Designing an antibody against a SWIM-type domain-containing protein

This site mixes greasy helical surface with charged side chains and exposed loop backbone. A binder must cover the first while supplying partners for the polar groups it takes away from water. The target is a SWIM-type domain-containing protein from Mortierellaceae, possibly a single domain of it, and the binder is an antibody Fv.

Target: MSQPHLPYTPRAVDALQALLNSVAEAGEFTDDYIMVLTTLCGQFGDLENTVVMGALRLLDMSDSVEKITAERSRRYLYKVRDIEMENMFYVCRPSQRYCSCGKFLQVLSSDAIVCEHVLAAQLTGALGALKESVVSDKDFLEHS

Starting antibody: VH: EVQLVESGGVLVKPGGSLKLSCAASGFLFEFYSMSWVRQTPEKRLEWVATISQSSSSRYYTDDVKGRFTVSRDNARNNLFLQMSHLRSEDTGIYYCSRGFVLGLSLFWGRGTTLTVSS VL: DIQMTQSPTSLSVSVGETVTITCRISENVKNNFAWYQQKEGKSPQLLVYAKNKLKDGVPSRFSGSGSGTQYSLKINSLQSEDFGNYYCQHNDYYPFTFGGGTKVEIK

All structures and effects on binding are computed, and none has been tested experimentally. H: and L: mark the antibody's heavy and light chains, each numbered sequentially, while target residues have no prefix. Each candidate is made from, and compared with, the parent, meaning the best design so far.

1. What do H:Y32R in CDR-H1 and H:Q53L in CDR-H2 do together? Prediction: affinity increases. H:Y32 hydrogen-bonds to D31 and rests on I34, whereas arginine forms a salt bridge with D31 and a hydrogen bond to the F29 backbone. H:L53 gives up glutamine's bond to D60, keeps touching M53 and adds packing against L56 and R57. H:R98 also gains a salt bridge with E28. Better charge pairing and nonpolar coverage could both contribute. This candidate becomes the parent.

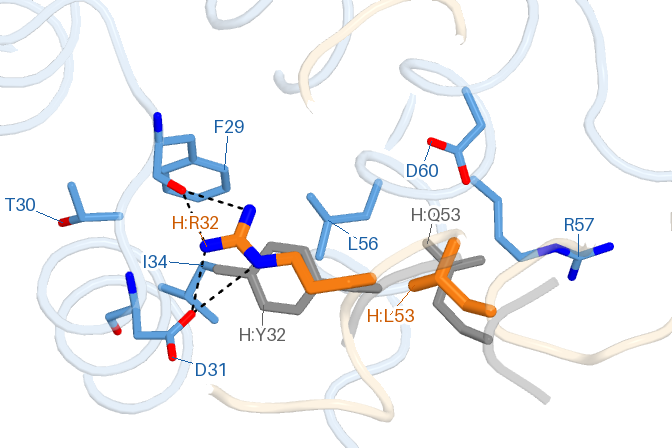
H:Q53L and H:Y32R near F29, D31, L56 and R57, with old side chains gray, new ones orange and target residues blue. These views use one predicted model apiece and draw its polar contacts as dashes; some don't hold up in repeat predictions, and the text doesn't count them.

2. How does the antibody respond to H:L53G with H:L106I in CDR-H3? Prediction: the pair is neutral. Glycine loses the packing against M53, L56 and R57, while either residue at H:106 only grazes E28. New contacts from H:L28, H:F31 and H:S56 may compensate, and the leucine at H:53 appears dispensable. The parent stays.

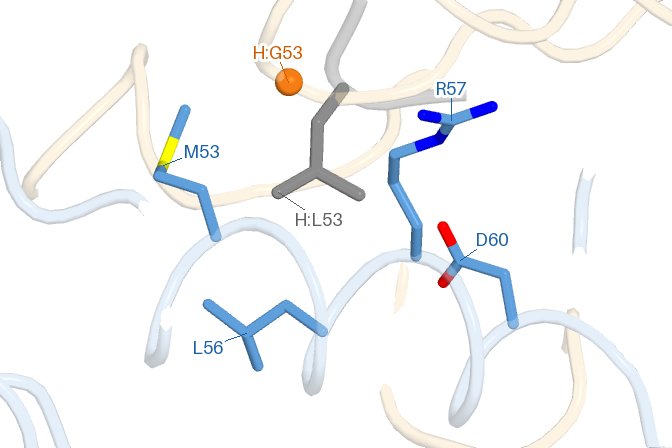
H:L53G beside M53, L56, R57 and D60.

3. What follows from H:F27G and H:R32S, both in CDR-H1? Prediction: the swaps are strongly deleterious. No reliable binding pose emerges. Serine is too short and lacks the charge to reproduce arginine's links to D31 and F29. H:F27 hardly meets D31, but its ring may support the loop's shape.

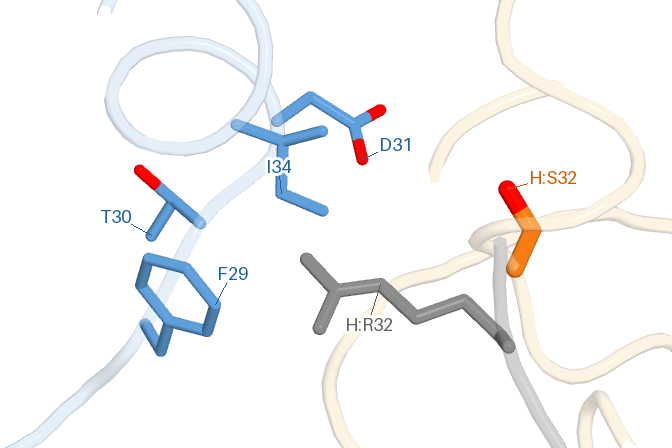
H:R32S near F29, T30, D31 and I34.

4. How does H:F31H in CDR-H1 fare with the framework swap L:Y49K? Prediction: affinity is much lower. H:F31 lies against I34, T38, M53 and L56, and the smaller, more polar histidine loses T38. The hydrogen bond from L:49 moves from the L127 backbone to that of G27, and H:V101 leaves A129. Poorer coverage of the greasy patch is one plausible cause.

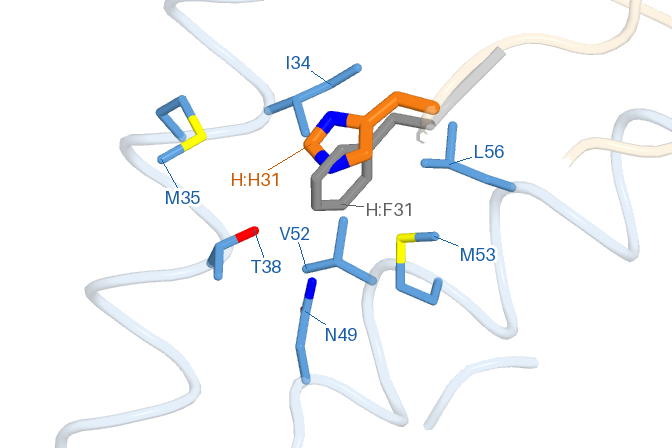
H:F31H among I34, T38, M53 and L56.

5. What happens when CDR-H2 takes H:L53E and H:S54W? Prediction: affinity is essentially unchanged. Glutamate still lies against L56 and R57 but brings its negative charge near D60. Tryptophan reaches M53, where serine merely brushed R57. The effects may cancel, or both positions may matter little. The parent is retained.

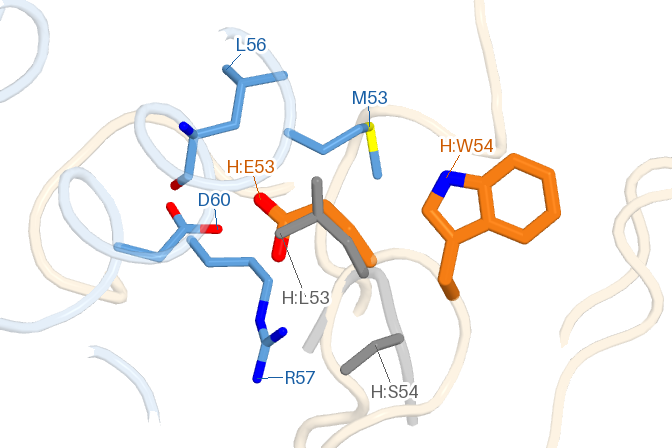
H:L53E and H:S54W beside M53, L56, R57 and D60.

6. What is the effect of H:R32L with H:V101T in CDR-H3? Prediction: the candidate underperforms badly in silico. Its placement on the target is uncertain. Leucine cannot supply arginine's salt bridge or side-chain hydrogen bond, and threonine introduces a hydroxyl where valine meets the nonpolar L127 and A129. Either mismatch could be responsible.

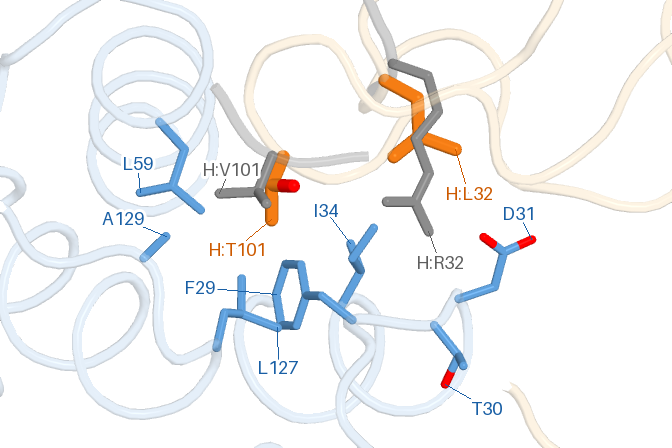
H:R32L and H:V101T with F29, D31, L127 and A129.

7. Where do H:F31I and the CDR-L3 swap L:Y93Q lead? Prediction: affinity decreases sharply. Isoleucine keeps I34 and M53 but misses T38 and L56, suggesting that hydrophobicity is insufficient without the ring's reach. L:93 remains at the fringe near S62. Backbone hydrogen bonds from H:L102 to L59 and from L:D92 to S62 also disappear.

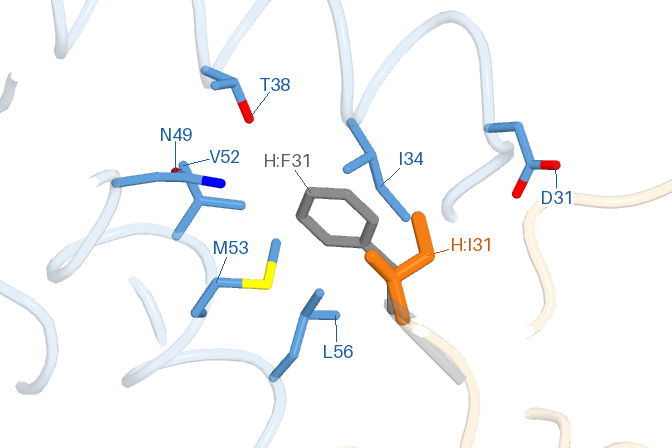
H:F31I facing I34, T38, M53 and L56.

8. What comes of combining H:R32E and L:Y49F? Prediction: the combination is highly deleterious. The complex cannot be modeled with confidence. In the parent's arrangement, glutamate would face the like-charged D31, and phenylalanine would lack the hydroxyl that bonds to the L127 backbone.

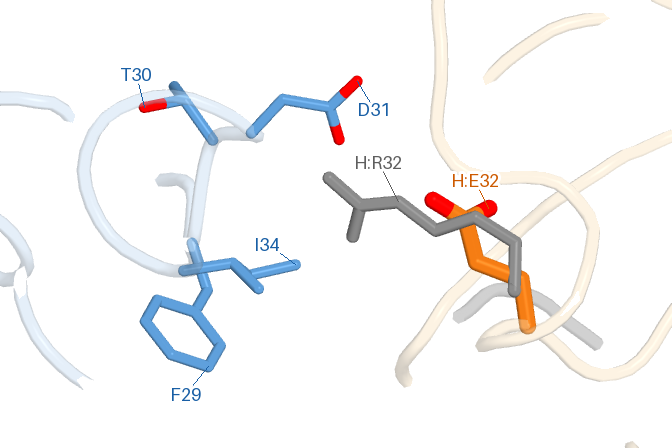
H:R32E overlaid on the parent's pose near F29 and D31.

9. How do the CDR-H3 swaps H:R98D and H:L102Q affect binding? Prediction: affinity falls steeply. No dependable pose is found. Aspartate would replace the salt bridge to E28 with likely repulsion. Glutamine could in principle keep the backbone bond to L59, but it puts a polar group where leucine packs against S62 and A129.

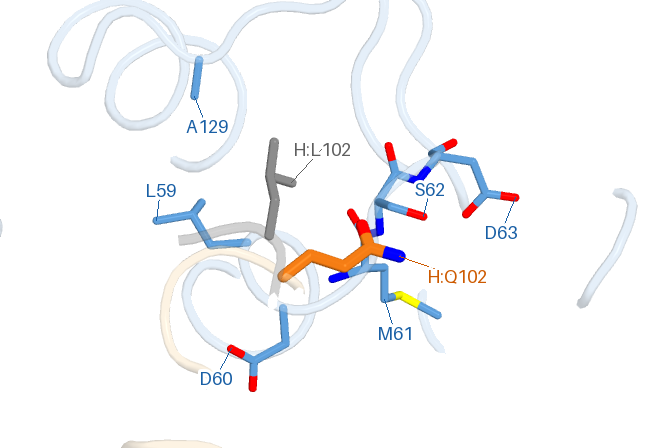
H:L102Q overlaid on the parent's pose near L59, S62 and A129.

10. What if CDR-H1 carries H:F27N and H:F31M? Prediction: affinity is far lower. The binding mode is unresolved. Methionine is greasy but flexible, and may cover I34, T38, M53 and L56 less well than a flat ring. Asparagine removes a second ring, one that makes little contact with the target.

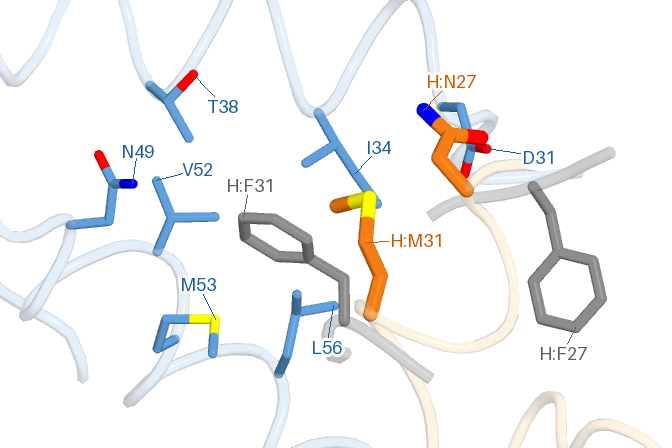
H:F31M and H:F27N overlaid on the parent's pose near D31, I34, M53 and L56.

11. What does H:F27N do alongside L:K55E in CDR-L2? Prediction: the candidate greatly underperforms in silico. It has no trustworthy docking position. L:K55 forms a salt bridge with E28, which glutamate would probably repel. The faint contact of H:F27 with D31 explains little, though a role in shaping the loop remains possible.

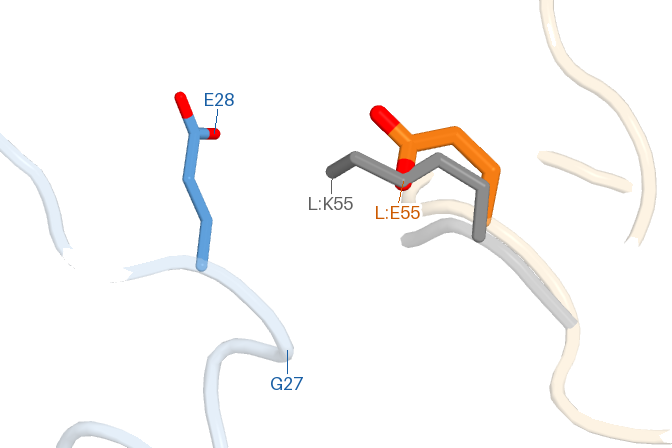
L:K55E overlaid on the parent's pose beside G27 and E28.

12. What results from L:K30R in CDR-L1 and L:K53R in CDR-L2? Prediction: the pair is beneficial. L:R30 gains a salt bridge with D63, although it remains near the like-charged K131. L:R53 hydrogen-bonds to the L127 backbone and packs against G128, which lysine only skimmed. H:L102 shifts toward D60 and M61, losing its L59 bond, and L:D92 loses its bond to S62. Arginine's longer reach and additional donors may outweigh these losses. Both swaps enter the new parent.

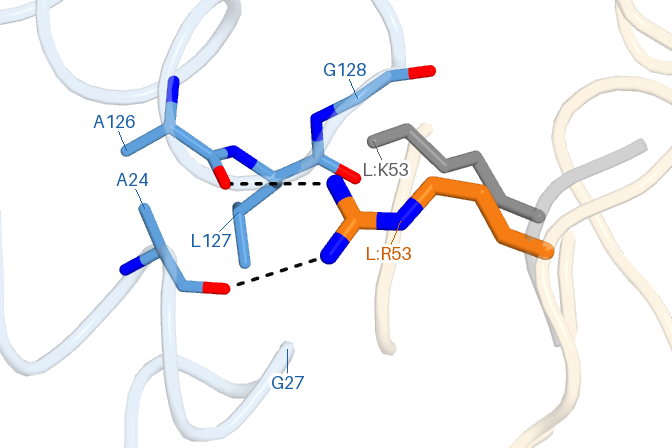
L:K53R near A126, L127 and G128.

13. How do H:S54R and the CDR-H3 swap H:F100M compare with the parent? Prediction: their effect is neutral. Arginine, like tryptophan earlier, reaches M53 without evident benefit. Methionine scarcely touches G27 and L127, much like phenylalanine, and neither side chain can donate a hydrogen bond to the nearby backbone. Neither swap is kept.

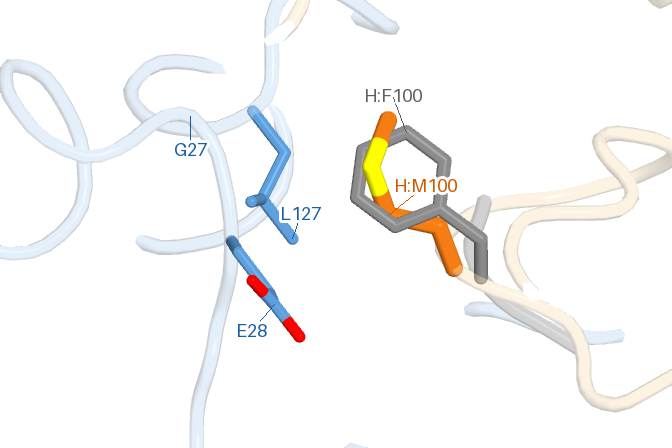
H:F100M near G27, E28 and L127.

14. What changes with H:S52D in CDR-H2 and H:F100Q? Prediction: affinity is higher. Serine only brushed D60, whereas aspartate forms a salt bridge with R57, which loses its bond to H:S56. Glutamine replaces the loosely engaged ring, hydrogen-bonding to the backbone of G27 and F29 and packing against E28 and L127. H:L102 also gains a backbone bond to D60. Both new side chains seem to suit their polar surroundings, but their contributions cannot be separated. This candidate is the new parent.

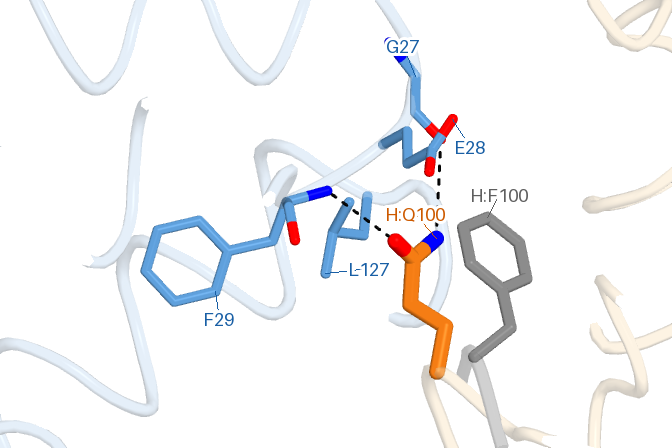
H:F100Q beside G27, E28, F29 and L127.

15. What is the outcome of H:L102V with L:N31R in CDR-L1? Prediction: affinity decreases. Valine still packs against D60 and M61 but loses the backbone bond to D60. Where asparagine barely reached G128, arginine bonds to the A129 backbone and touches A129 and L130. However, H:R98 and H:L106 lose E28, and L:R53 loses a bond to the A126 backbone. These losses apparently outweigh the new contacts, so the parent stands.

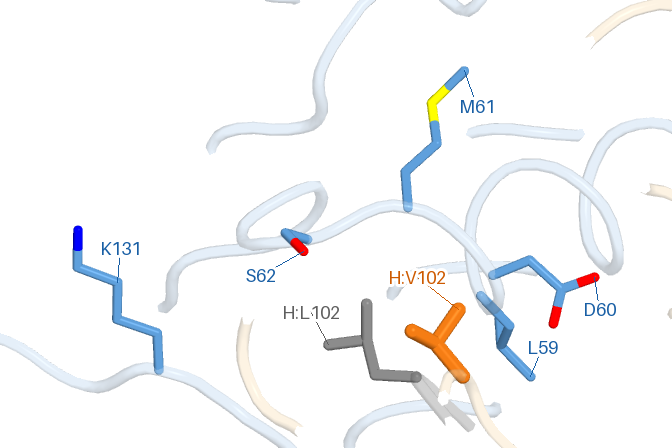
H:L102V near L59, D60, M61 and S62.

The best design is candidate 14, whose predicted affinity is far higher than that of the starting antibody. It has a confidently modeled interface and carries H:Y32R, H:S52D, H:Q53L, H:F100Q, L:K30R and L:K53R.

Final antibody: VH: EVQLVESGGVLVKPGGSLKLSCAASGFLFEFRSMSWVRQTPEKRLEWVATIDLSSSSRYYTDDVKGRFTVSRDNARNNLFLQMSHLRSEDTGIYYCSRGQVLGLSLFWGRGTTLTVSS VL: DIQMTQSPTSLSVSVGETVTITCRISENVRNNFAWYQQKEGKSPQLLVYAKNRLKDGVPSRFSGSGSGTQYSLKINSLQSEDFGNYYCQHNDYYPFTFGGGTKVEIK

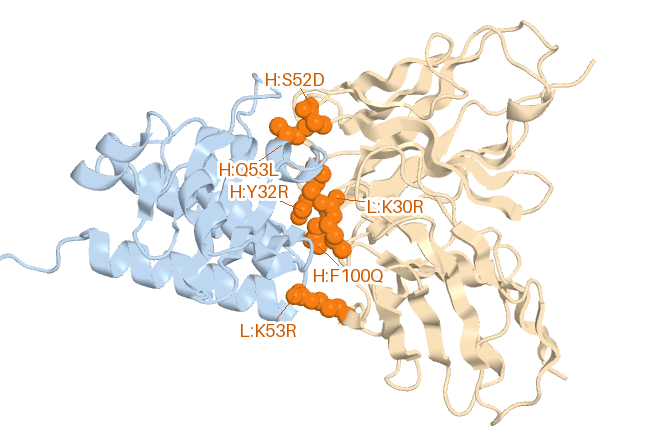
The final complex, with the target pale blue, the antibody pale orange and side chains that differ from the start as orange spheres.

Because every candidate carries two swaps, preferences at single positions are inferences. The predictions favor phenylalanine at H:31, spanning the helical patch around I34, T38, M53 and L56, with nonpolar H:V101 against L127 and A129. Around these they favor complementary charges: H:R32 for D31, H:R98 and L:K55 near E28, H:D52 for R57 and L:R30 for D63. Exposed target backbone appears to suit hydrogen-bond donors, with H:Q100 at G27 and F29, L:Y49 at G27 and L:R53 at A126. Leucine remains the preferred residue at H:102, beside D60 and M61.

H:53 and H:54 appear tolerant, and extra bulk at H:54 brings no clear predicted gain. The predictions argue against placing acids opposite E28 or D31, giving up the ring at H:31, or replacing H:F27, which may matter despite its slight contact with the target.